# Fitting an antibody to a P-II family nitrogen regulator

A glutamate on one of the target's helices is the landmark of this site, with binder residues from three loops gathered around it. The target is a P-II family nitrogen regulator from a Gammaproteobacteria bacterium, and the binder is an antibody Fv. Every structure and outcome here is computed, not measured.

Target: MADKENIMVFCKITAIIRPEKLEAVEDVLKQKKVRGMTVSKVKGFGEYANFYTSDWLCTHVRVEVFAEAERGEEYAAAIMQAAYTGVEGDGIVAVSPVQSVYHVRLQKKCDRQPC

Starting design: VH: QVQLQESGPGLVKPSETLSLTCTVSGGSISSGLYLWGWIRQPPGKGLEWIGSILLEIMTYYNPSLKSRVTISVDTSKNQFSLKMNSMTAADTAVYYCARDGDEDSEEIHLWESHPFGYWGQGTLVTVSS VL: QSALTQPPSVSGAPGQRVAISCTGSSAFTDTDFSVHWYQQLPRTAPKLLIYGNSNRASGVPDRFSGSQSGTSASLVITGLQPEDEADYFCQSIDNSEKKEVFGTGTKVTVL

Predicted complex (target, then binder):
Amino acid sequence: MADKENIMVFCKITAIIRPEKLEAVEDVLKQKKVRGMTVSKVKGFGEYANFYTSDWLCTHVRVEVFAEAERGEEYAAAIMQAAYTGVEGDGIVAVSPVQSVYHVRLQKKCDRQPC
Amino acid sequence: QVQLQESGPGLVKPSETLSLTCTVSGGSISSGLYLWGWIRQPPGKGLEWIGSILLEIMTYYNPSLKSRVTISVDTSKNQFSLKMNSMTAADTAVYYCARDGDEDSEEIHLWESHPFGYWGQGTLVTVSS
Amino acid sequence: QSALTQPPSVSGAPGQRVAISCTGSSAFTDTDFSVHWYQQLPRTAPKLLIYGNSNRASGVPDRFSGSQSGTSASLVITGLQPEDEADYFCQSIDNSEKKEVFGTGTKVTVL
Repeated sequence: MADKENIMVFCKITAIIRPEKLEAVEDVLKQKKVRGMTVSKVKGFGEYANFYTSDWLCTHVRVEVFAEAERGEEYAAAIMQAAYTGVEGDGIVAVSPVQSVYHVRLQKKCDRQPC
Repeated sequence: QVQLQESGPGLVKPSETLSLTCTVSGGSISSGLYLWGWIRQPPGKGLEWIGSILLEIMTYYNPSLKSRVTISVDTSKNQFSLKMNSMTAADTAVYYCARDGDEDSEEIHLWESHPFGYWGQGTLVTVSS
Repeated sequence: QSALTQPPSVSGAPGQRVAISCTGSSAFTDTDFSVHWYQQLPRTAPKLLIYGNSNRASGVPDRFSGSQSGTSASLVITGLQPEDEADYFCQSIDNSEKKEVFGTGTKVTVL
């Protein structure tokens, strides 16, 4: 109990993926009972896009999911598999530790699962 | 202000396909991350969600209608459309197009209910032989 | 089948308070139950009144308010006015099917 603050109970999974792969990612995360996900449009360059032309900006989507820390690698692997094409520009998935999650509407700190 | 207007035939024969178009004005359909939806209301009855499109990303359909409905977008005309196959008398209704009410165009929270803040005036579609 | 149940009608005199319930089956209430409310005047499109249980849409008078508890949400109209006579619908999502659902509707009559 006293060391609970030093153990990351939650994580955030951030994925930058092709828009046409969002449905596959949504389906796999829904099957795994993830409670929700946030999507935004992003523009990428570098190894994900053709940086050296005037058309080097491409549209990807960013997916963000909060989850239990012990499930983070499982969710990241599922997203990676669902978003795969094998072609340059598939994107990345990152798992970040999250110290605390709060539910705004319920006005409470989440204790075991992102609420 | 974003404004929506339905257009299409008011009369469809049984078994034929309904095609409706929603023309968006006062804003670009492609400028943000919005859900664009179709909702219908049989005369004297309640509202039924048909489906919504998240532009260039995903389309969500009412499972009871999914097998015969297609929603699409033409960004060059600032329009989105409904196609519904195999119409029957039970499909007689006022059809509305709508956009979600979220003014934040940068992100969307999936799997939450999205309120429809902007509606077209509606168009009556009658299915009769 | 998922359903949002509302009373078919409620009535009140001008100046009175009326409340409209919206009760969700388990398809809606096993997760965060979030409800939106619409007013539909005769032969017009629905108009968003309340979103996310309790937030008033722009331009909606403060005599309209919403709340949610347990398996039910409520729309309250205080200071009832003749122009409030309309049909009112709630909305929520059956998240397992990704299906937006509207309530059965309530006719408000001003006496």

Numbering runs sequentially along each chain. The landmark is target E26, whose helix lies beside the target's M37–K41 strand. Each round edits the best design so far and is compared with it.

## CDR-H3 and its neighbours

What does heavy-chain Y60K + I108M do to the interaction? It is predicted to loosen it. Y60, in CDR-H2, hydrogen-bonds to target E26, while I108, in CDR-H3, packs against target V39 and bonds to it backbone to backbone. The edited complex cannot be placed reliably, so neither edit can be singled out. Both are dropped.

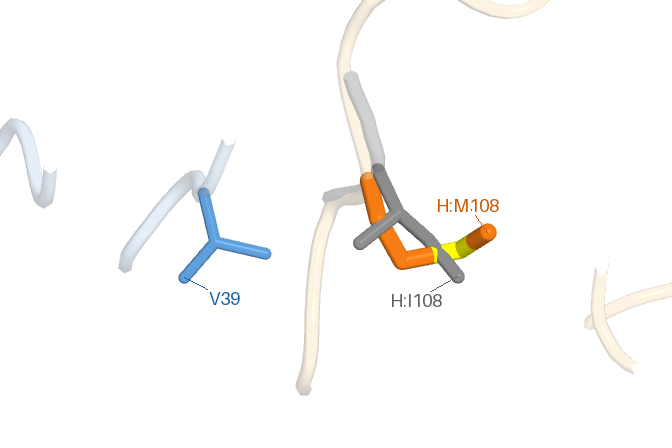
Heavy-chain I108M near target V39, with the old side chain gray, the new one orange and the target blue. Each close-up shows one of several predicted models, with close polar atoms joined by dashes; only those that persist from model to model count as bonds in the text.

What is the predicted effect of heavy-chain W111F? Positive. The tryptophan hydrogen-bonds to target E26 and fills a pocket formed by E26, L29, K30 and V34–M37. Phenylalanine keeps most of that packing but loses the hydrogen bond, and light-chain D32 stops packing against target R105. The smaller, nonpolar ring may simply fit more comfortably. W111F is carried forward.

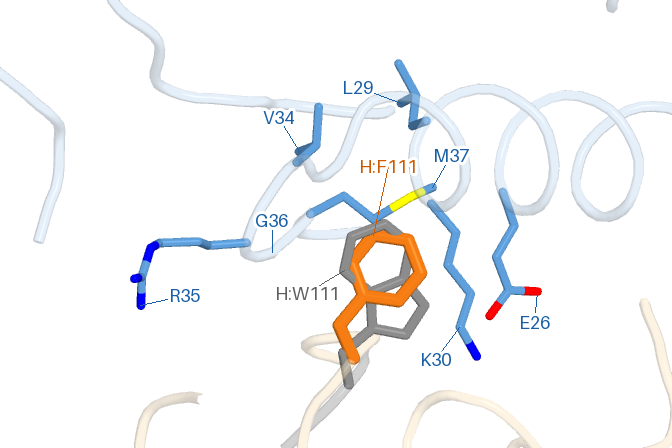
Heavy-chain W111F among target E26, L29, K30 and V34–M37.

What is the likely effect of heavy-chain I108Q? A loss in predicted binding. The backbone bond to target V39 survives, though heavy-chain I57 loses touch with target P19. The local contacts do not explain the loss; perhaps the branched isoleucine better supports a strand-like loop shape. I108 stays.

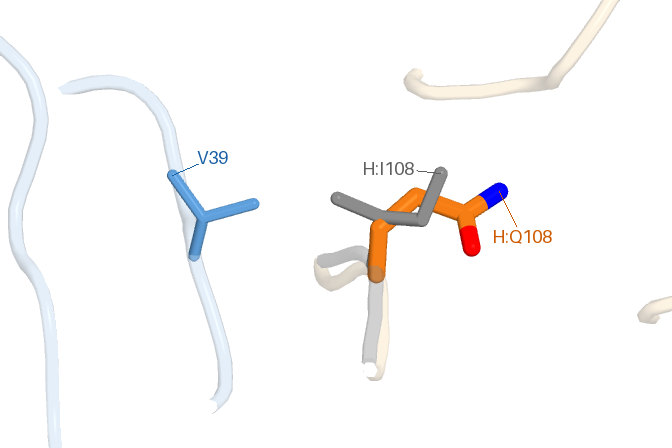
Heavy-chain I108Q beside target V39.

Does heavy-chain G32P + L110V make the binder stickier? No, it is predicted to be far less sticky. G32, in CDR-H1, makes a backbone hydrogen bond to target K41. L110 bonds to the backbone of target M37 and packs against M37 and V39. Proline restricts the backbone and valine has less reach, but no dependable structure emerges to show which matters. Neither is kept.

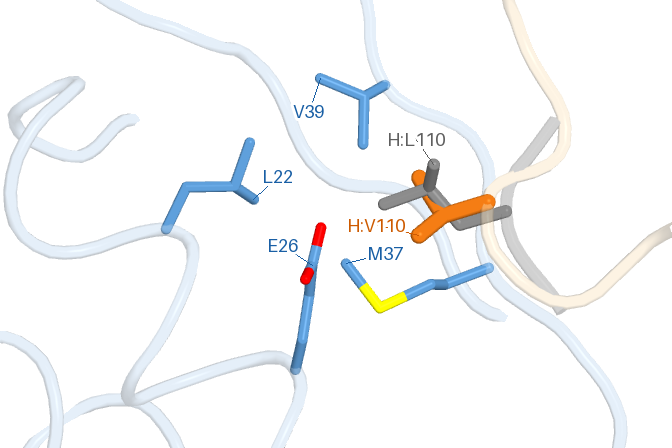
Heavy-chain L110V with target L22, E26, M37 and V39.

What is the binding outcome of heavy-chain Y60W + F111Y? A predicted reduction. W60 only grazes target E26, losing the hydrogen bond. Y111 bonds to the E26 backbone but no longer packs against target K30, V34 or M37. Its hydroxyl may pull the ring out of position, though either edit could be responsible. Both are discarded.

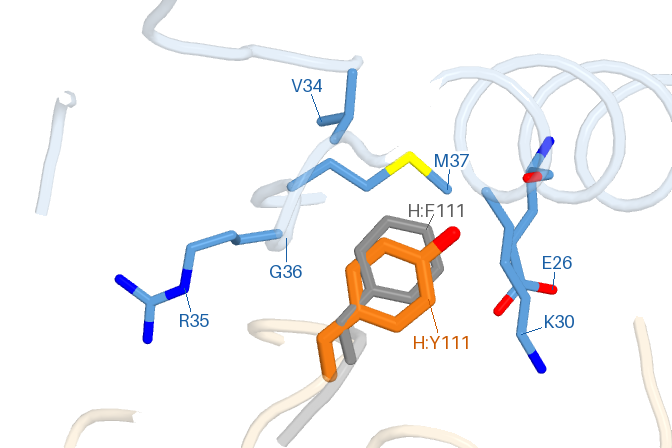
Heavy-chain F111Y among target E26, K30 and V34–M37.

What does heavy-chain L110K do to the interaction? It loosens it, by prediction. Lysine preserves leucine's contacts with target M37 and V39 and adds a salt bridge to target E26, while heavy-chain E56 gains one to target K41. Stripping water from a charge beside those nonpolar side chains probably costs more than the bridges return. L110 stays.

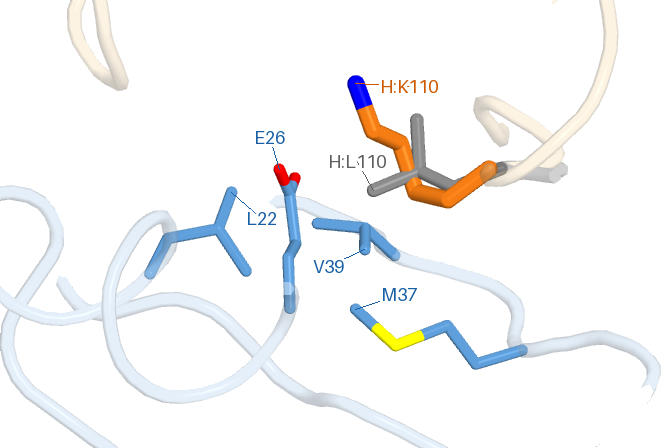
Heavy-chain L110K with target L22, E26, M37 and V39.

## Around the helix and out to the rim

What is the computed effect of heavy-chain Y60E? Neutral. The tyrosine's hydrogen bond and packing against target E26 give way to two negative charges close together. The contacts do not explain this tolerance, but it suggests that the hydrogen bond is dispensable. Y60 is retained.

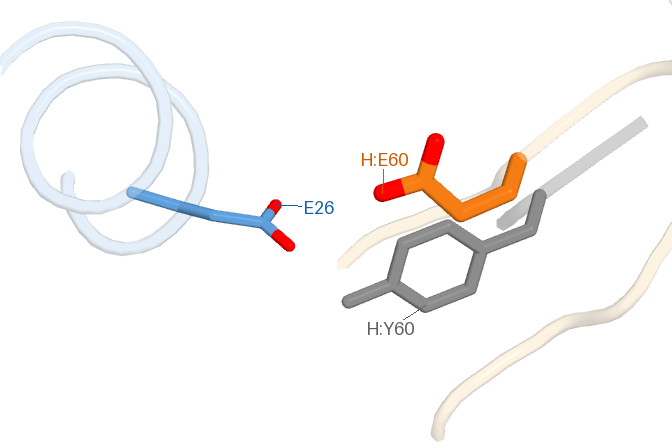
Heavy-chain Y60E beside target E26.

What is the likely effect of heavy-chain M58K + L110R? A large loss in predicted binding. M58, in CDR-H2, rests on target L22 and E23, and L110 on target M37 and V39. The new arrangement is too uncertain to read. Both edits put charge against nonpolar surface, a plausible cost that echoes L110K, and both are dropped.

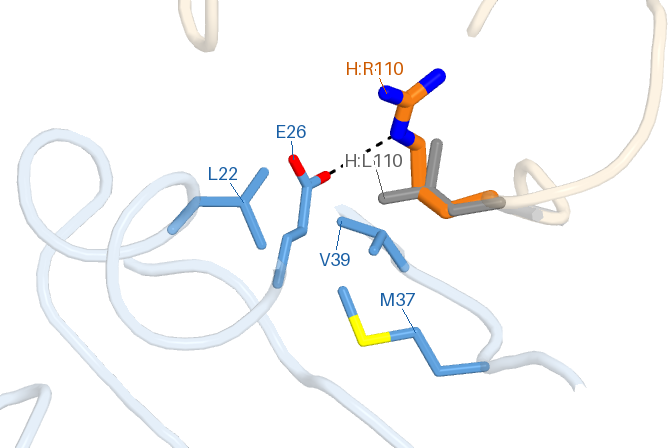
Heavy-chain L110R with target L22, E26, M37 and V39.

Does light-chain G52K make the binder stickier? No, it is predicted to be about equally sticky. G52, in CDR-L2, just brushes target R105, and lysine finds no lasting contact. Light-chain K98 picks up packing against target K30, to no evident benefit. Position 52 seems peripheral, and the edit is not kept.

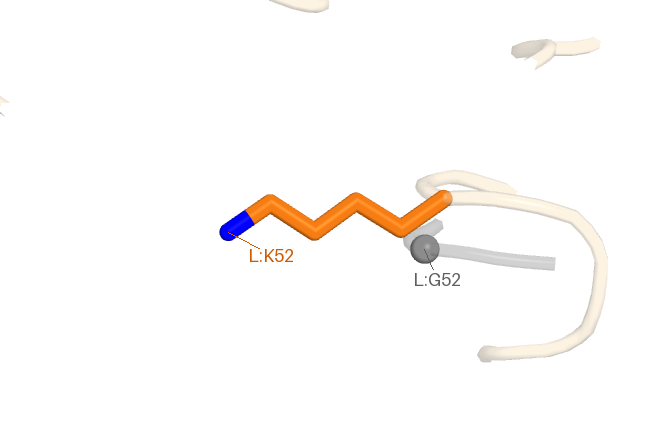
Light-chain G52K, with no target residue close enough to draw.

What is the binding outcome of heavy-chain L54D + light-chain N95S? A large predicted reduction. L54, in CDR-H2, only skims target L22, and N95, in CDR-L3, here only skims target K30. The edited binder has no trustworthy placement, and such slight contacts explain little. Aspartate may be unwelcome near a leucine and an acidic helix, but its role is not isolated. Both edits are discarded.

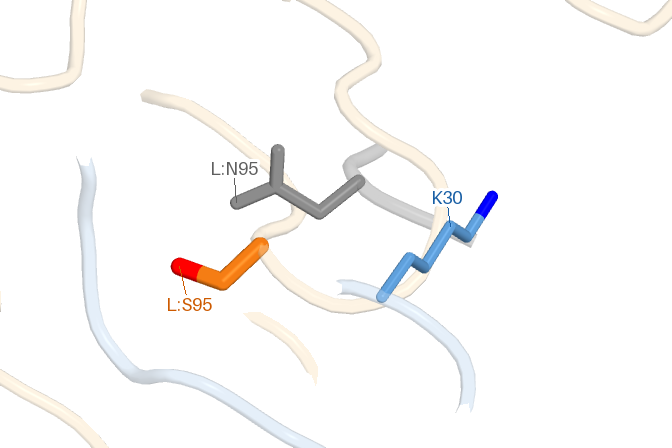
Light-chain N95S near target K30.

What does heavy-chain Y60L + E107T do to the interaction? It is expected to loosen it. L60 cannot hydrogen-bond to target E26 and hardly reaches it. In CDR-H3, E107's packing against target T38 becomes a faint touch on T38, V39 and S40. Two shorter side chains seem to thin the interface, despite a new hydrogen bond from light-chain Q68 to target R105. Neither edit is kept.

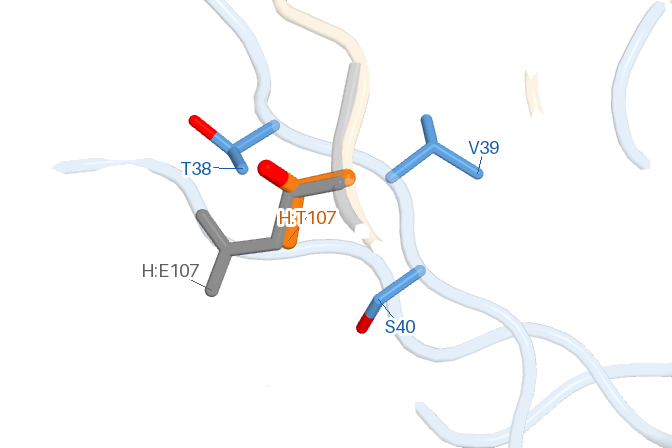
Heavy-chain E107T along target T38, V39 and S40.

## The helix face, between CDR-H2 and CDR-L3

What is the modelled effect of heavy-chain M58H + Y60F? Negative, and strongly so. H58 keeps target E23 but loses L22, F60 makes only glancing contact with target E26, and heavy-chain I57 loses target P19. Since Y60E is tolerated, lost nonpolar packing looks a likelier cause than the missing hydrogen bond, though the edits are not separated. Both are dropped.

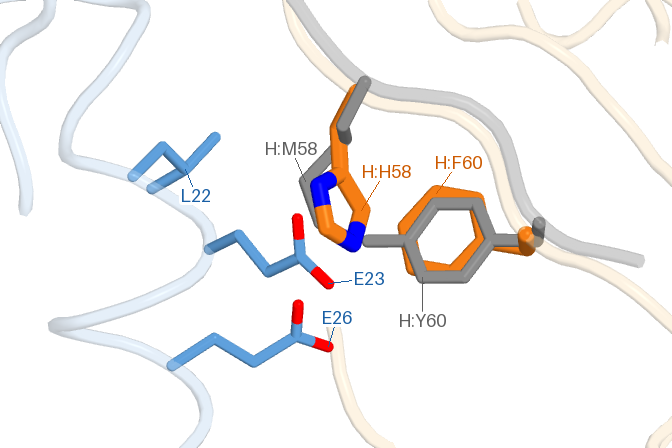
Heavy-chain M58H + Y60F facing target L22, E23 and E26.

What is the likely effect of heavy-chain I57L + M58L? A gain in predicted binding. L57 keeps target P19 and L22 and also reaches V61. L58 keeps target L22 and E23 and adds E26, while light-chain K98 gains packing against target K30. Together the leucines appear to cover the helix more fully without introducing charge. Both are carried forward.

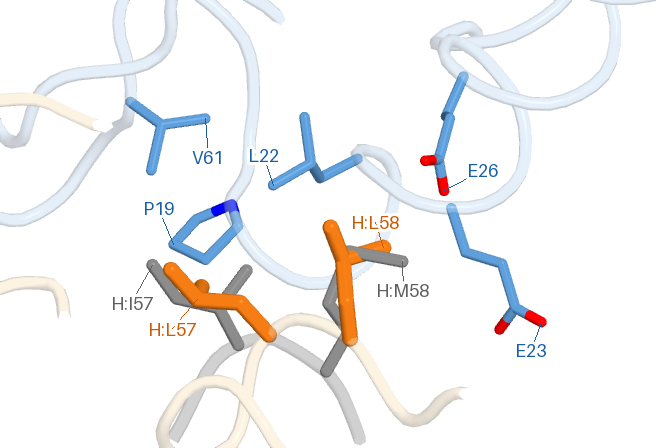
Heavy-chain I57L + M58L with target P19, L22, E23, E26 and V61.

Does light-chain N95L + K98Y make the binder stickier? Yes, stickier by prediction. In this round's comparison N95 hydrogen-bonds to target K30, whereas L95 has no steady contact. K98, also in CDR-L3, gives up salt bridges to target E26 and D27, and Y98 retains the packing against K30. The contacts alone do not explain the gain, though a ring may suit the hydrocarbon stem of K30. Both are carried forward, with the credit undivided.

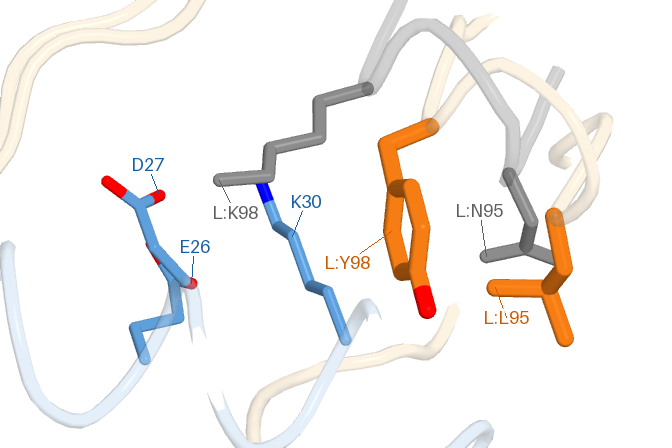
Light-chain N95L + K98Y near target E26, D27 and K30.

## What this target wants

The best design overall carries heavy-chain I57L + M58L + W111F and light-chain N95L + K98Y. Its predicted binding is far better than the start's, with moderate confidence in the interface.

Final design: VH: QVQLQESGPGLVKPSETLSLTCTVSGGSISSGLYLWGWIRQPPGKGLEWIGSILLELLTYYNPSLKSRVTISVDTSKNQFSLKMNSMTAADTAVYYCARDGDEDSEEIHLFESHPFGYWGQGTLVTVSS VL: QSALTQPPSVSGAPGQRVAISCTGSSAFTDTDFSVHWYQQLPRTAPKLLIYGNSNRASGVPDRFSGSQSGTSASLVITGLQPEDEADYFCQSIDLSEYKEVFGTGTKVTVL

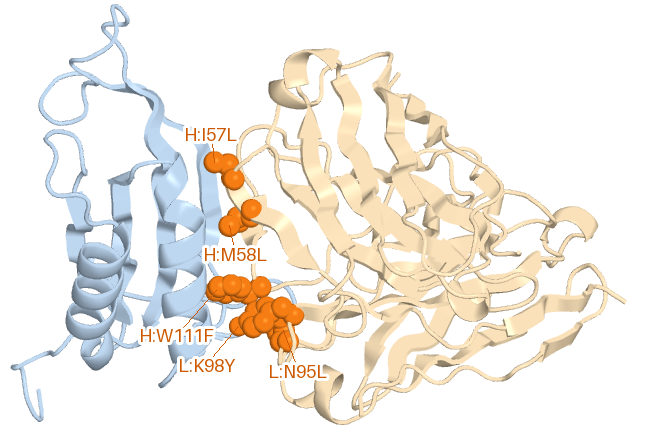
The final complex, target pale blue and binder pale orange, with side chains that differ from the start as orange spheres.

The predictions favor a CDR-H3 that pairs with the target strand through its backbone, heavy-chain I108 with V39 and L110 with M37, with nonpolar side chains at both positions. Heavy-chain E107 and H109 lie against target T38, and the pocket between helix and strand prefers phenylalanine to tryptophan at heavy-chain 111.

On the helix, they favor leucines at heavy-chain 57 and 58 over target P19, L22 and E23, and the light-chain L95 and Y98 pair, with the ring on target K30. Heavy-chain Y60 keeps its hydrogen bond to target E26, although glutamate does about as well, and light-chain D32 keeps a salt bridge to target R105.

They disfavor lysine at heavy-chain 110, glutamine at 108, and combinations that thin the packing on target L22. Above all, avoid trading nonpolar fit for polar contacts: target E26 offers hydrogen bonds and salt bridges, yet predicted binding improves in rounds that give some of them up.